The target is the bacterial nitrogen regulatory protein P-II.

Target sequence: MFLIQAIIRPEKMAEVTDALAEADIQALTKVPVIGRGRQSGLKVGDICYKELPKEMIMTVVEDYMKDDAVQTIIKTARVGEGNRGDGRVFVIPVAESYNIRTGEQDDE

Starting minibinder sequence: SSLESKMIDNSIMQFESMLAQLEKAIEDDDAESHIAMVNFTLEQIDFLLNNAKLTKKQEKKLKELRKKFQELLEIFMEREEELEKEENQ

All structures and binding effects described here are predicted by computation; none has been measured in a laboratory.

## Step 1: Met37 to Lys

With Met37 changed to Lys in its second helix, the binder is predicted to hold the target far more loosely than the starting design does. Met37 lies against the target's Gln5, Ile7, Met56 and Phe90, a mostly nonpolar patch of strand residues. The Lys variant cannot be placed on the target with confidence, so its contacts are unknown. The likely difficulty is that a charged amine must shed water to enter a site with no acidic partner. Met37 stays.

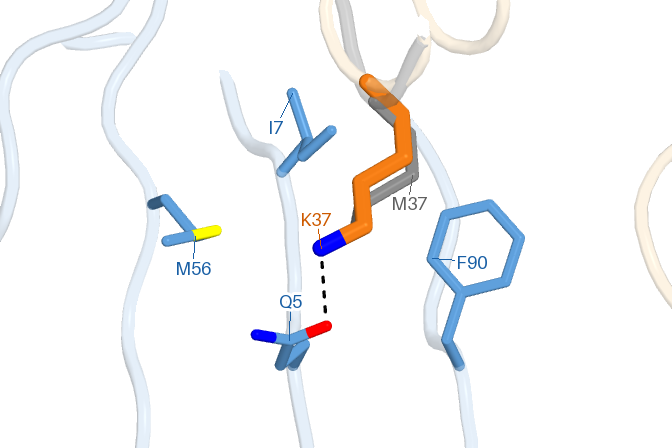
Met37 to Lys beside target Gln5, Ile7, Met56 and Phe90, with the old side chain in gray, the new one in orange and target residues in blue. Here and below, any dashes link polar atoms that lie close in one sampled model; the text follows the consensus of the predictions, so the two can differ.

## Step 2: Lys6 to Tyr

Against the starting design, Lys6 to Tyr in the first helix is predicted to make a poorer binder. Lys6 only grazes the target's Glu96 and Tyr98, and Tyr finds no lasting contact at all. Elsewhere, binder Ala36 comes away from target Ile7. A positive charge near Glu96 may help even at a distance, though such faint contacts explain little. Lys6 is retained.

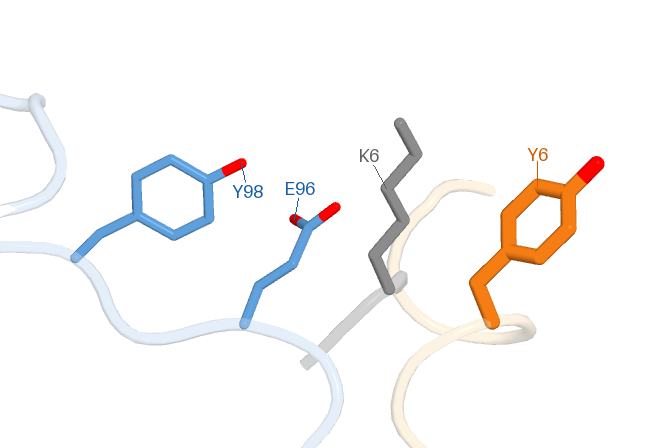
Lys6 to Tyr, shown with target Glu96 and Tyr98.

## Step 3: Leu22 to Asp and Leu83 to Met

The variant combining Leu22 to Asp and Leu83 to Met underperforms the starting design in predicted binding. In the first helix, Leu22 rests on the target's Phe90, which Asp scarcely reaches. In the third, Met83 settles against target Arg84, which Leu only brushed. Binder Asp29 and Asp30 gain contacts, while binder Glu32 stops packing against target Lys54. Trading a nonpolar contact for a carboxylate beside an aromatic ring plausibly outweighs the gains, but the two mutations are not tested separately. Neither is kept.

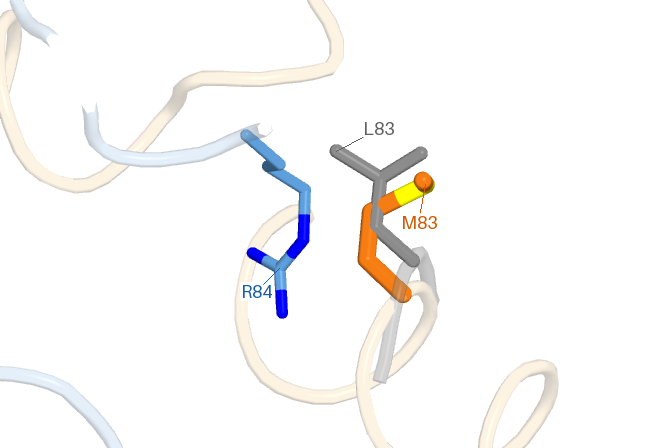
Leu83 to Met, shown with target Arg84.

## Step 4: Asn39 to Thr and Glu87 to Trp

Compared with the starting design, Asn39 to Thr together with Glu87 to Trp is computed to bind about equally well. In the second helix, Asn39 hydrogen-bonds to the backbone of target Ile34, whereas Thr only skims Ile34 and Gly35. Near the binder's end, Trp87 lies against target Arg84 in place of a salt bridge. Binder Glu32 and Glu80 gain salt bridges to target Lys50, and some second-helix packing disappears. Gains and losses may cancel, and the starting design stands.

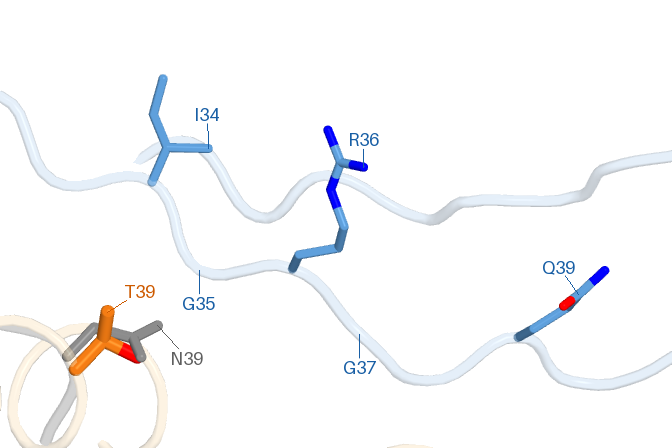
Asn39 to Thr, shown with target Ile34, Gly35, Arg36, Gly37 and Gln39.

## Step 5: Ser33 to Thr and Glu80 to Phe

The variant with Ser33 to Thr and Glu80 to Phe is weighed against the starting design, and its predicted binding is better. In the second helix, Thr33 keeps the contacts of Ser with target Ile7 and Gly87 and, being a methyl group larger, also reaches Arg88. In the third, position 80 gives up a salt bridge to target Arg84 and lays its new ring against Gly37 and Leu52. Binder Asp30 adds packing on target Gly85 and a hydrogen bond to the Gly87 backbone.

Glycine leaves the backbone open to a flat ring, and leucine offers it a nonpolar neighbor. Both mutations may therefore bury more surface, though neither can be credited alone. The pair is carried forward in the best design so far.

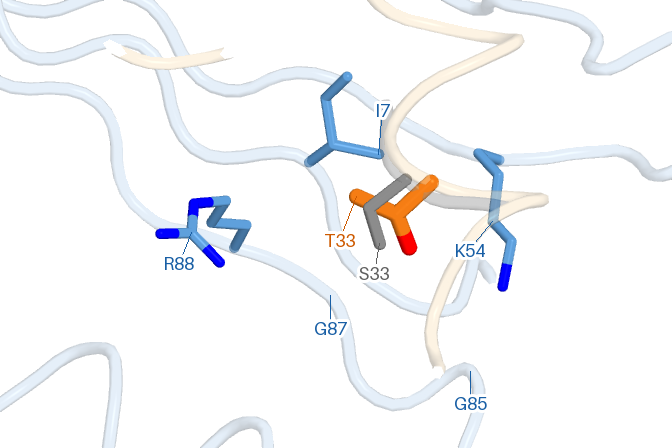
Ser33 to Thr, shown with target Ile7, Lys54, Gly85, Gly87 and Arg88.

## Step 6: Ala25 to Leu

The predicted effect of Ala25 to Leu on binding is positive. From the loop after the first helix, Ala hardly reaches the target's Arg88, while Leu lies against it, with no other contact changing. Arginine has a hydrocarbon stem as well as a charged tip, so a nonpolar side chain can be a good partner, and this added packing probably accounts for the gain. Leu25 joins the best design so far.

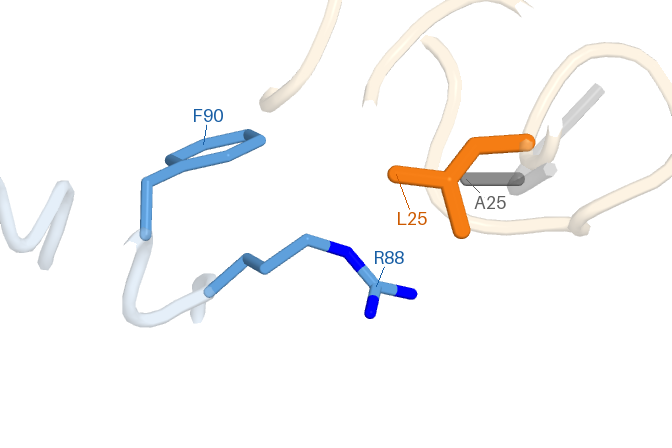
Ala25 to Leu, shown with target Arg88 and Phe90.

## Step 7: Leu22 to Phe

Once Leu22 is changed to Phe, the binder is expected to bind far more loosely than the best design so far. Both side chains contact target Phe90, so the differences lie elsewhere. Binder Thr33 leaves target Arg88, Ala36 leaves target Ile7, and Asn39 loses its hydrogen bond to the target backbone. New contacts from binder Lys6, Phe80 and Glu81 do not compensate. The bulkier, more rigid ring seems to alter how the second helix sits. Leu22 remains.

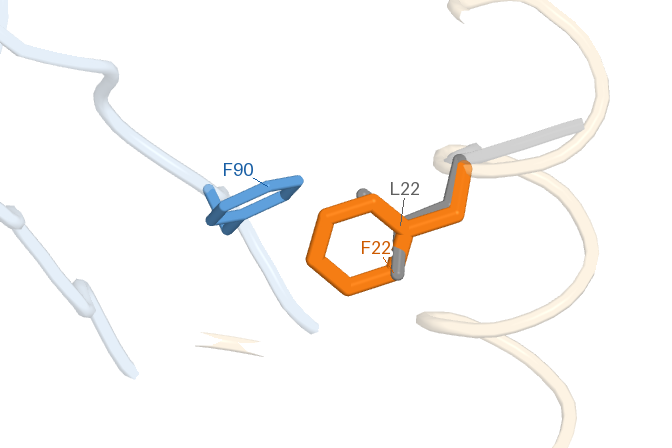
Leu22 to Phe, shown with target Phe90.

## Step 8: Leu25 to Gln and Glu74 to Leu

Against the best design so far, Leu25 to Gln with Glu74 to Leu is predicted to give a much poorer binder. Gln25 still lies on target Arg88 and adds a hydrogen bond to it. In the third helix, Leu74 forfeits the salt bridge to target Arg38 and finds no stable replacement. Among other shifts, binder Gln21 leaves target Phe90 and binder Asn39 loses its hydrogen bond. The lost charge pair and the greater polarity at position 25 could both contribute, and both mutations are dropped.

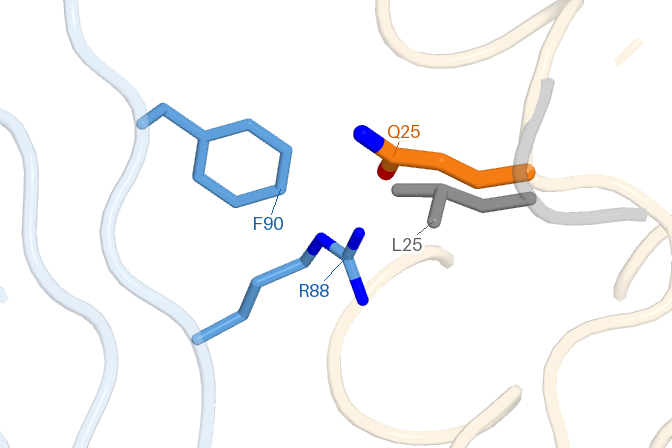
Leu25 to Gln, shown with target Arg88 and Phe90.

## Step 9: Gln21 to Val

In modelled binding, the Gln21 to Val variant underperforms the best design so far. Gln21, in the first helix, both leans on target Phe90 and hydrogen-bonds to the backbone of Val91. Val preserves the packing but has no polar group for the bond. As nothing else changes, the result suggests that this bond to a target strand is worth having. Gln21 is kept.

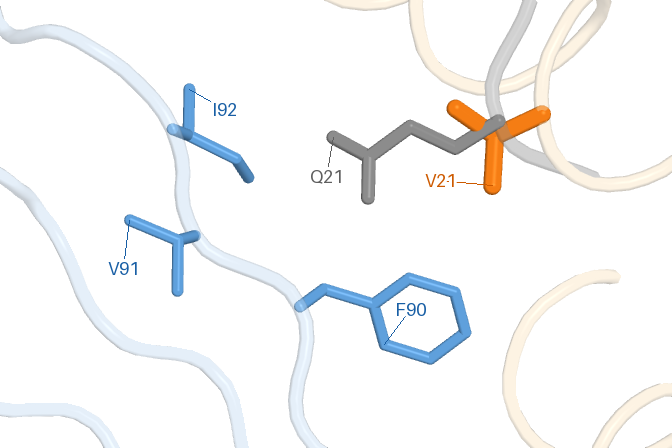
Gln21 to Val, shown with target Phe90, Val91 and Ile92.

## Step 10: Leu22 to Asn and Asp30 to Thr

Set beside the best design so far, Leu22 to Asn with Asp30 to Thr gives far weaker predicted binding. Beforehand, Leu22 covers target Phe90, and the binder's loop residue Asp30 hydrogen-bonds to the backbone of target Gly85 and Gly87. Afterward, no reliable bound arrangement emerges. Disturbing a nonpolar contact and a polar anchor together may be too much, although the share of each is unknown. The variant is discarded.

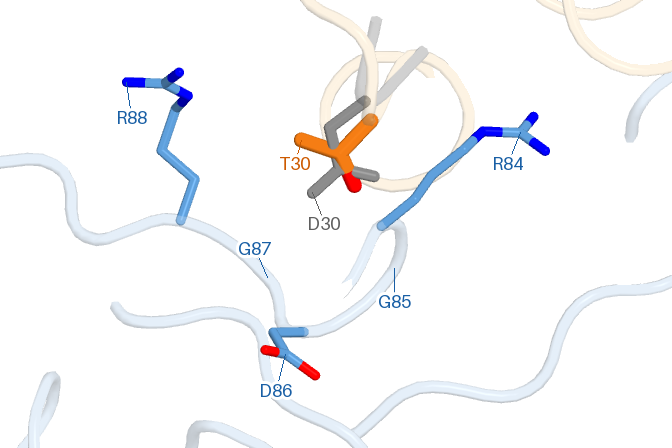
Asp30 to Thr, shown with the target stretch from Arg84 to Arg88.

## Step 11: Leu25 to Gln and Asp29 to Ser

When Leu25 to Gln plus Asp29 to Ser is assessed against the best design so far, its computed binding is far worse. Gln25 again hydrogen-bonds to target Arg88. In the same binder loop, Asp29 makes a backbone hydrogen bond with target Arg84, which Ser merely brushes. Binder Asp30 and Glu32 lose contacts with target Gly85, and Gln21 again leaves target Phe90. The loop may be sitting less snugly; whichever mutation is responsible, the added bond does not make up for it. Neither is carried forward.

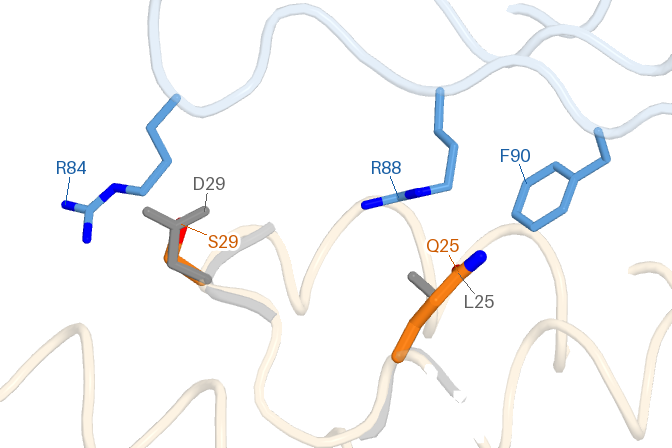
Leu25 to Gln and Asp29 to Ser, shown with target Arg84, Arg88 and Phe90.

## Step 12: His34 to Met

The predicted effect of His34 to Met is roughly neutral. His34, in the second helix, touches target Arg88 and hydrogen-bonds to it. Met keeps only the packing, and binder Leu83 slips off target Arg84. The hydrogen bond appears dispensable, perhaps because it gains little over bonding to water. With no advantage from the mutation, His34 stays.

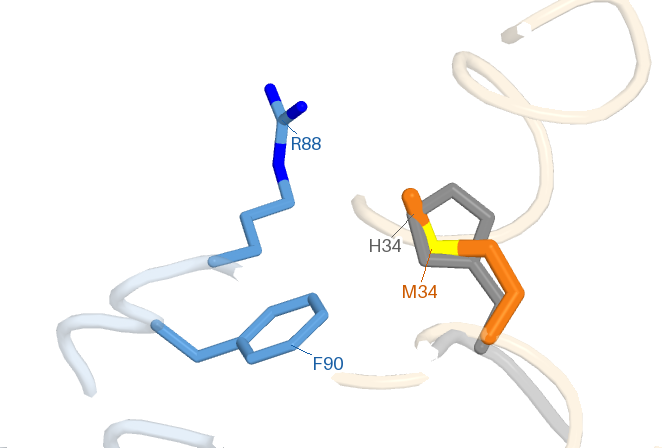
His34 to Met, shown with target Arg88 and Phe90.

## Step 13: Leu25 to Asn

With Leu25 changed to Asn, the binder is predicted to bind more loosely than the best design so far. Asn still contacts target Arg88, but binder His34 no longer packs there, and Glu32 leaves target Gly85, among other rearrangements. Asn is close to Leu in size, so this single mutation points to nonpolar character as the useful property, in agreement with both Gln25 variants. Leu25 is retained.

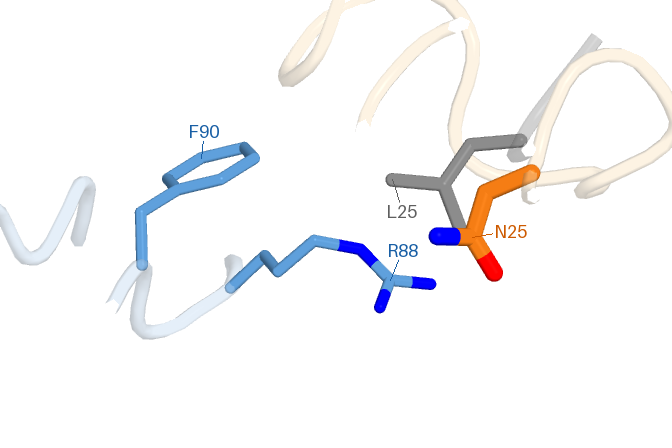
Leu25 to Asn, shown with target Arg88 and Phe90.

## Step 14: Asn39 to Gln

Against the best design so far, Asn39 to Gln is predicted to make a better binder. Asn bonds to the backbone of target Ile34; Gln, one methylene longer, lies over Gly35 and bonds to the backbone of Arg36 instead. In the third helix, Met77 gains contact with target Arg36 and Gly37, and Phe80 with Arg38, while binder Ile35, Ala36 and Phe40 each give up some packing. The longer reach may let the binder settle more closely along this glycine-rich strand. The mutation is carried forward.

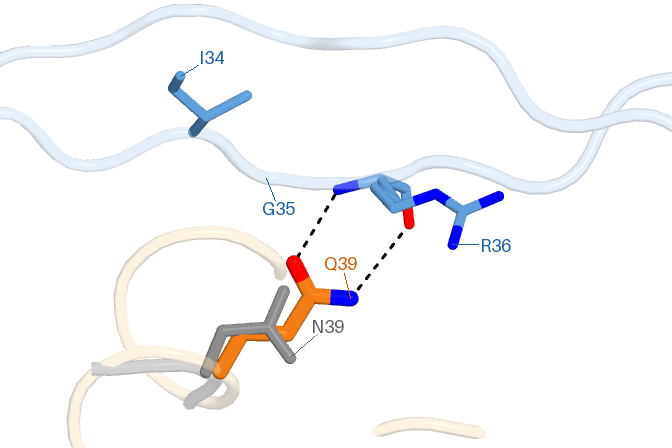
Asn39 to Gln, shown with target Ile34, Gly35 and Arg36.

## Step 15: Lys6 to Arg

The predicted binding of the Lys6 to Arg variant parallels that of the best design so far. By this stage, Lys6 forms a salt bridge with target Glu96. Arg preserves it and adds a hydrogen bond to target Tyr98, without evident benefit. Taken with the poorer result for Tyr, this suggests that positive charge matters more here than the group carrying it. Lys6 remains.

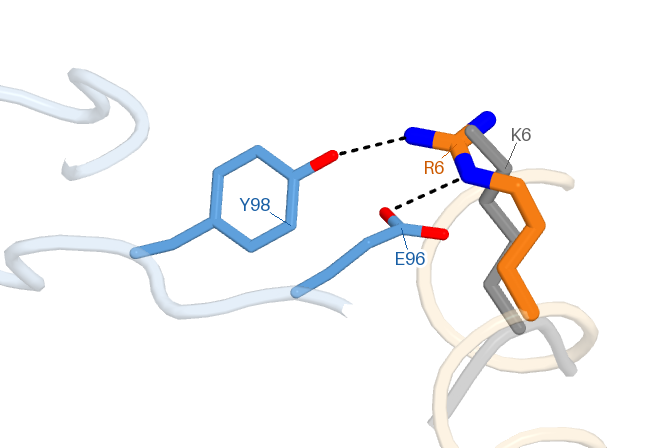
Lys6 to Arg, shown with target Glu96 and Tyr98.

## Step 16: Asn10 to Tyr and Glu81 to Trp

Relative to the best design so far, Asn10 to Tyr with Glu81 to Trp is computed to bind far more weakly. In the first helix, Tyr10 turns a glancing approach to target Ala95 and Glu96 into packing and a hydrogen bond. In the third, Trp81 abandons a salt bridge with target Arg38 and lies against the target's Gln39 and Lys50. Binder Glu74 and Met77 also lose hold of Arg38, and Phe80 leaves target Gly37. Disruption around Arg38 is the likelier cause, though Tyr10 cannot be cleared. Both mutations are set aside.

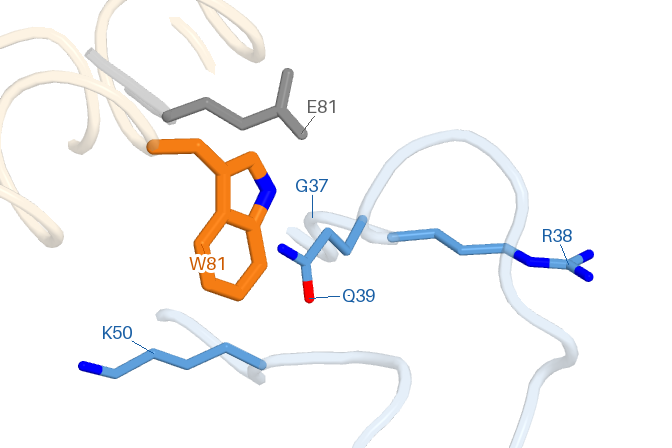
Glu81 to Trp, shown with target Gly37, Arg38, Gln39 and Lys50.

## Step 17: Glu78 to Ala

The Glu78 to Ala variant is compared with the best design so far, and its predicted binding is about the same. Either side chain at this third-helix position makes only marginal contact with target Arg38. Unlike binder Glu74 and Glu81, Glu78 forms no salt bridge there, which probably explains why its charge can be spared. The mutation is not taken up.

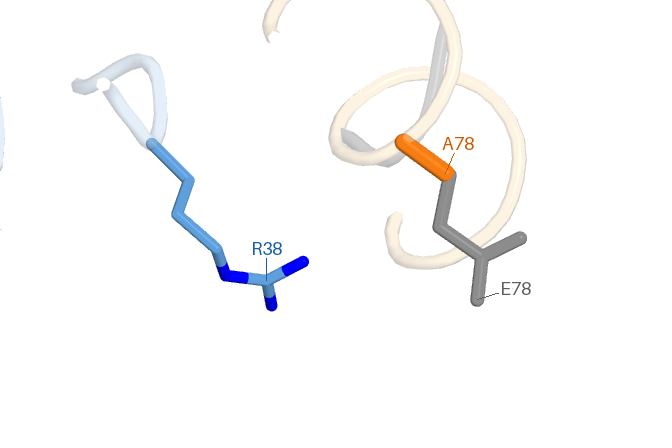
Glu78 to Ala, shown with target Arg38.

## The resulting design

The best design overall carries Ala25 to Leu, Ser33 to Thr, Asn39 to Gln and Glu80 to Phe. It is predicted to bind far better than the starting design, and its interface is modelled with confidence.

Final sequence: SSLESKMIDNSIMQFESMLAQLEKLIEDDDAETHIAMVQFTLEQIDFLLNNAKLTKKQEKKLKELRKKFQELLEIFMERFEELEKEENQ

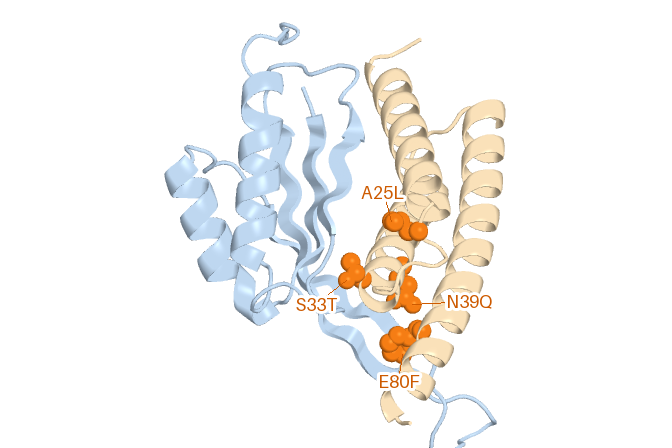
The final complex, with the target in pale blue, the binder in pale orange and the side chains that differ from the start as orange spheres.

## What the target asks of a binder

The predictions favor well-fitted nonpolar side chains on the target's strands: Met at binder position 37 over Ile7, Met56 and Phe90, Leu at 22 on Phe90, and Leu at 25 against Arg88. Binder Thr33 and Phe80 are favored as a pair, the first beside target Ile7, Gly87 and Arg88, the second over Gly37, Arg38 and Leu52.

Polar groups appear most useful where they meet the target's backbone, as binder Gln21 does at Val91 and binder Gln39 at Arg36. The models also support keeping Asp29 and Asp30 against the target loop from Arg84 to Gly87, and Glu74 and Glu81 around target Arg38, although that evidence comes from paired mutations. Position 6 accepts either Lys or Arg near target Glu96, while 34 tolerates Met and 78 tolerates Ala.

The predictions disfavor a positive charge at 37, an aromatic ring at 6 or 22, polar replacements for the leucines at 22 and 25, and variants that break the salt bridges to target Arg38. An extra hydrogen bond to a target side chain is no assurance of better predicted binding, especially when established contacts are lost along with it.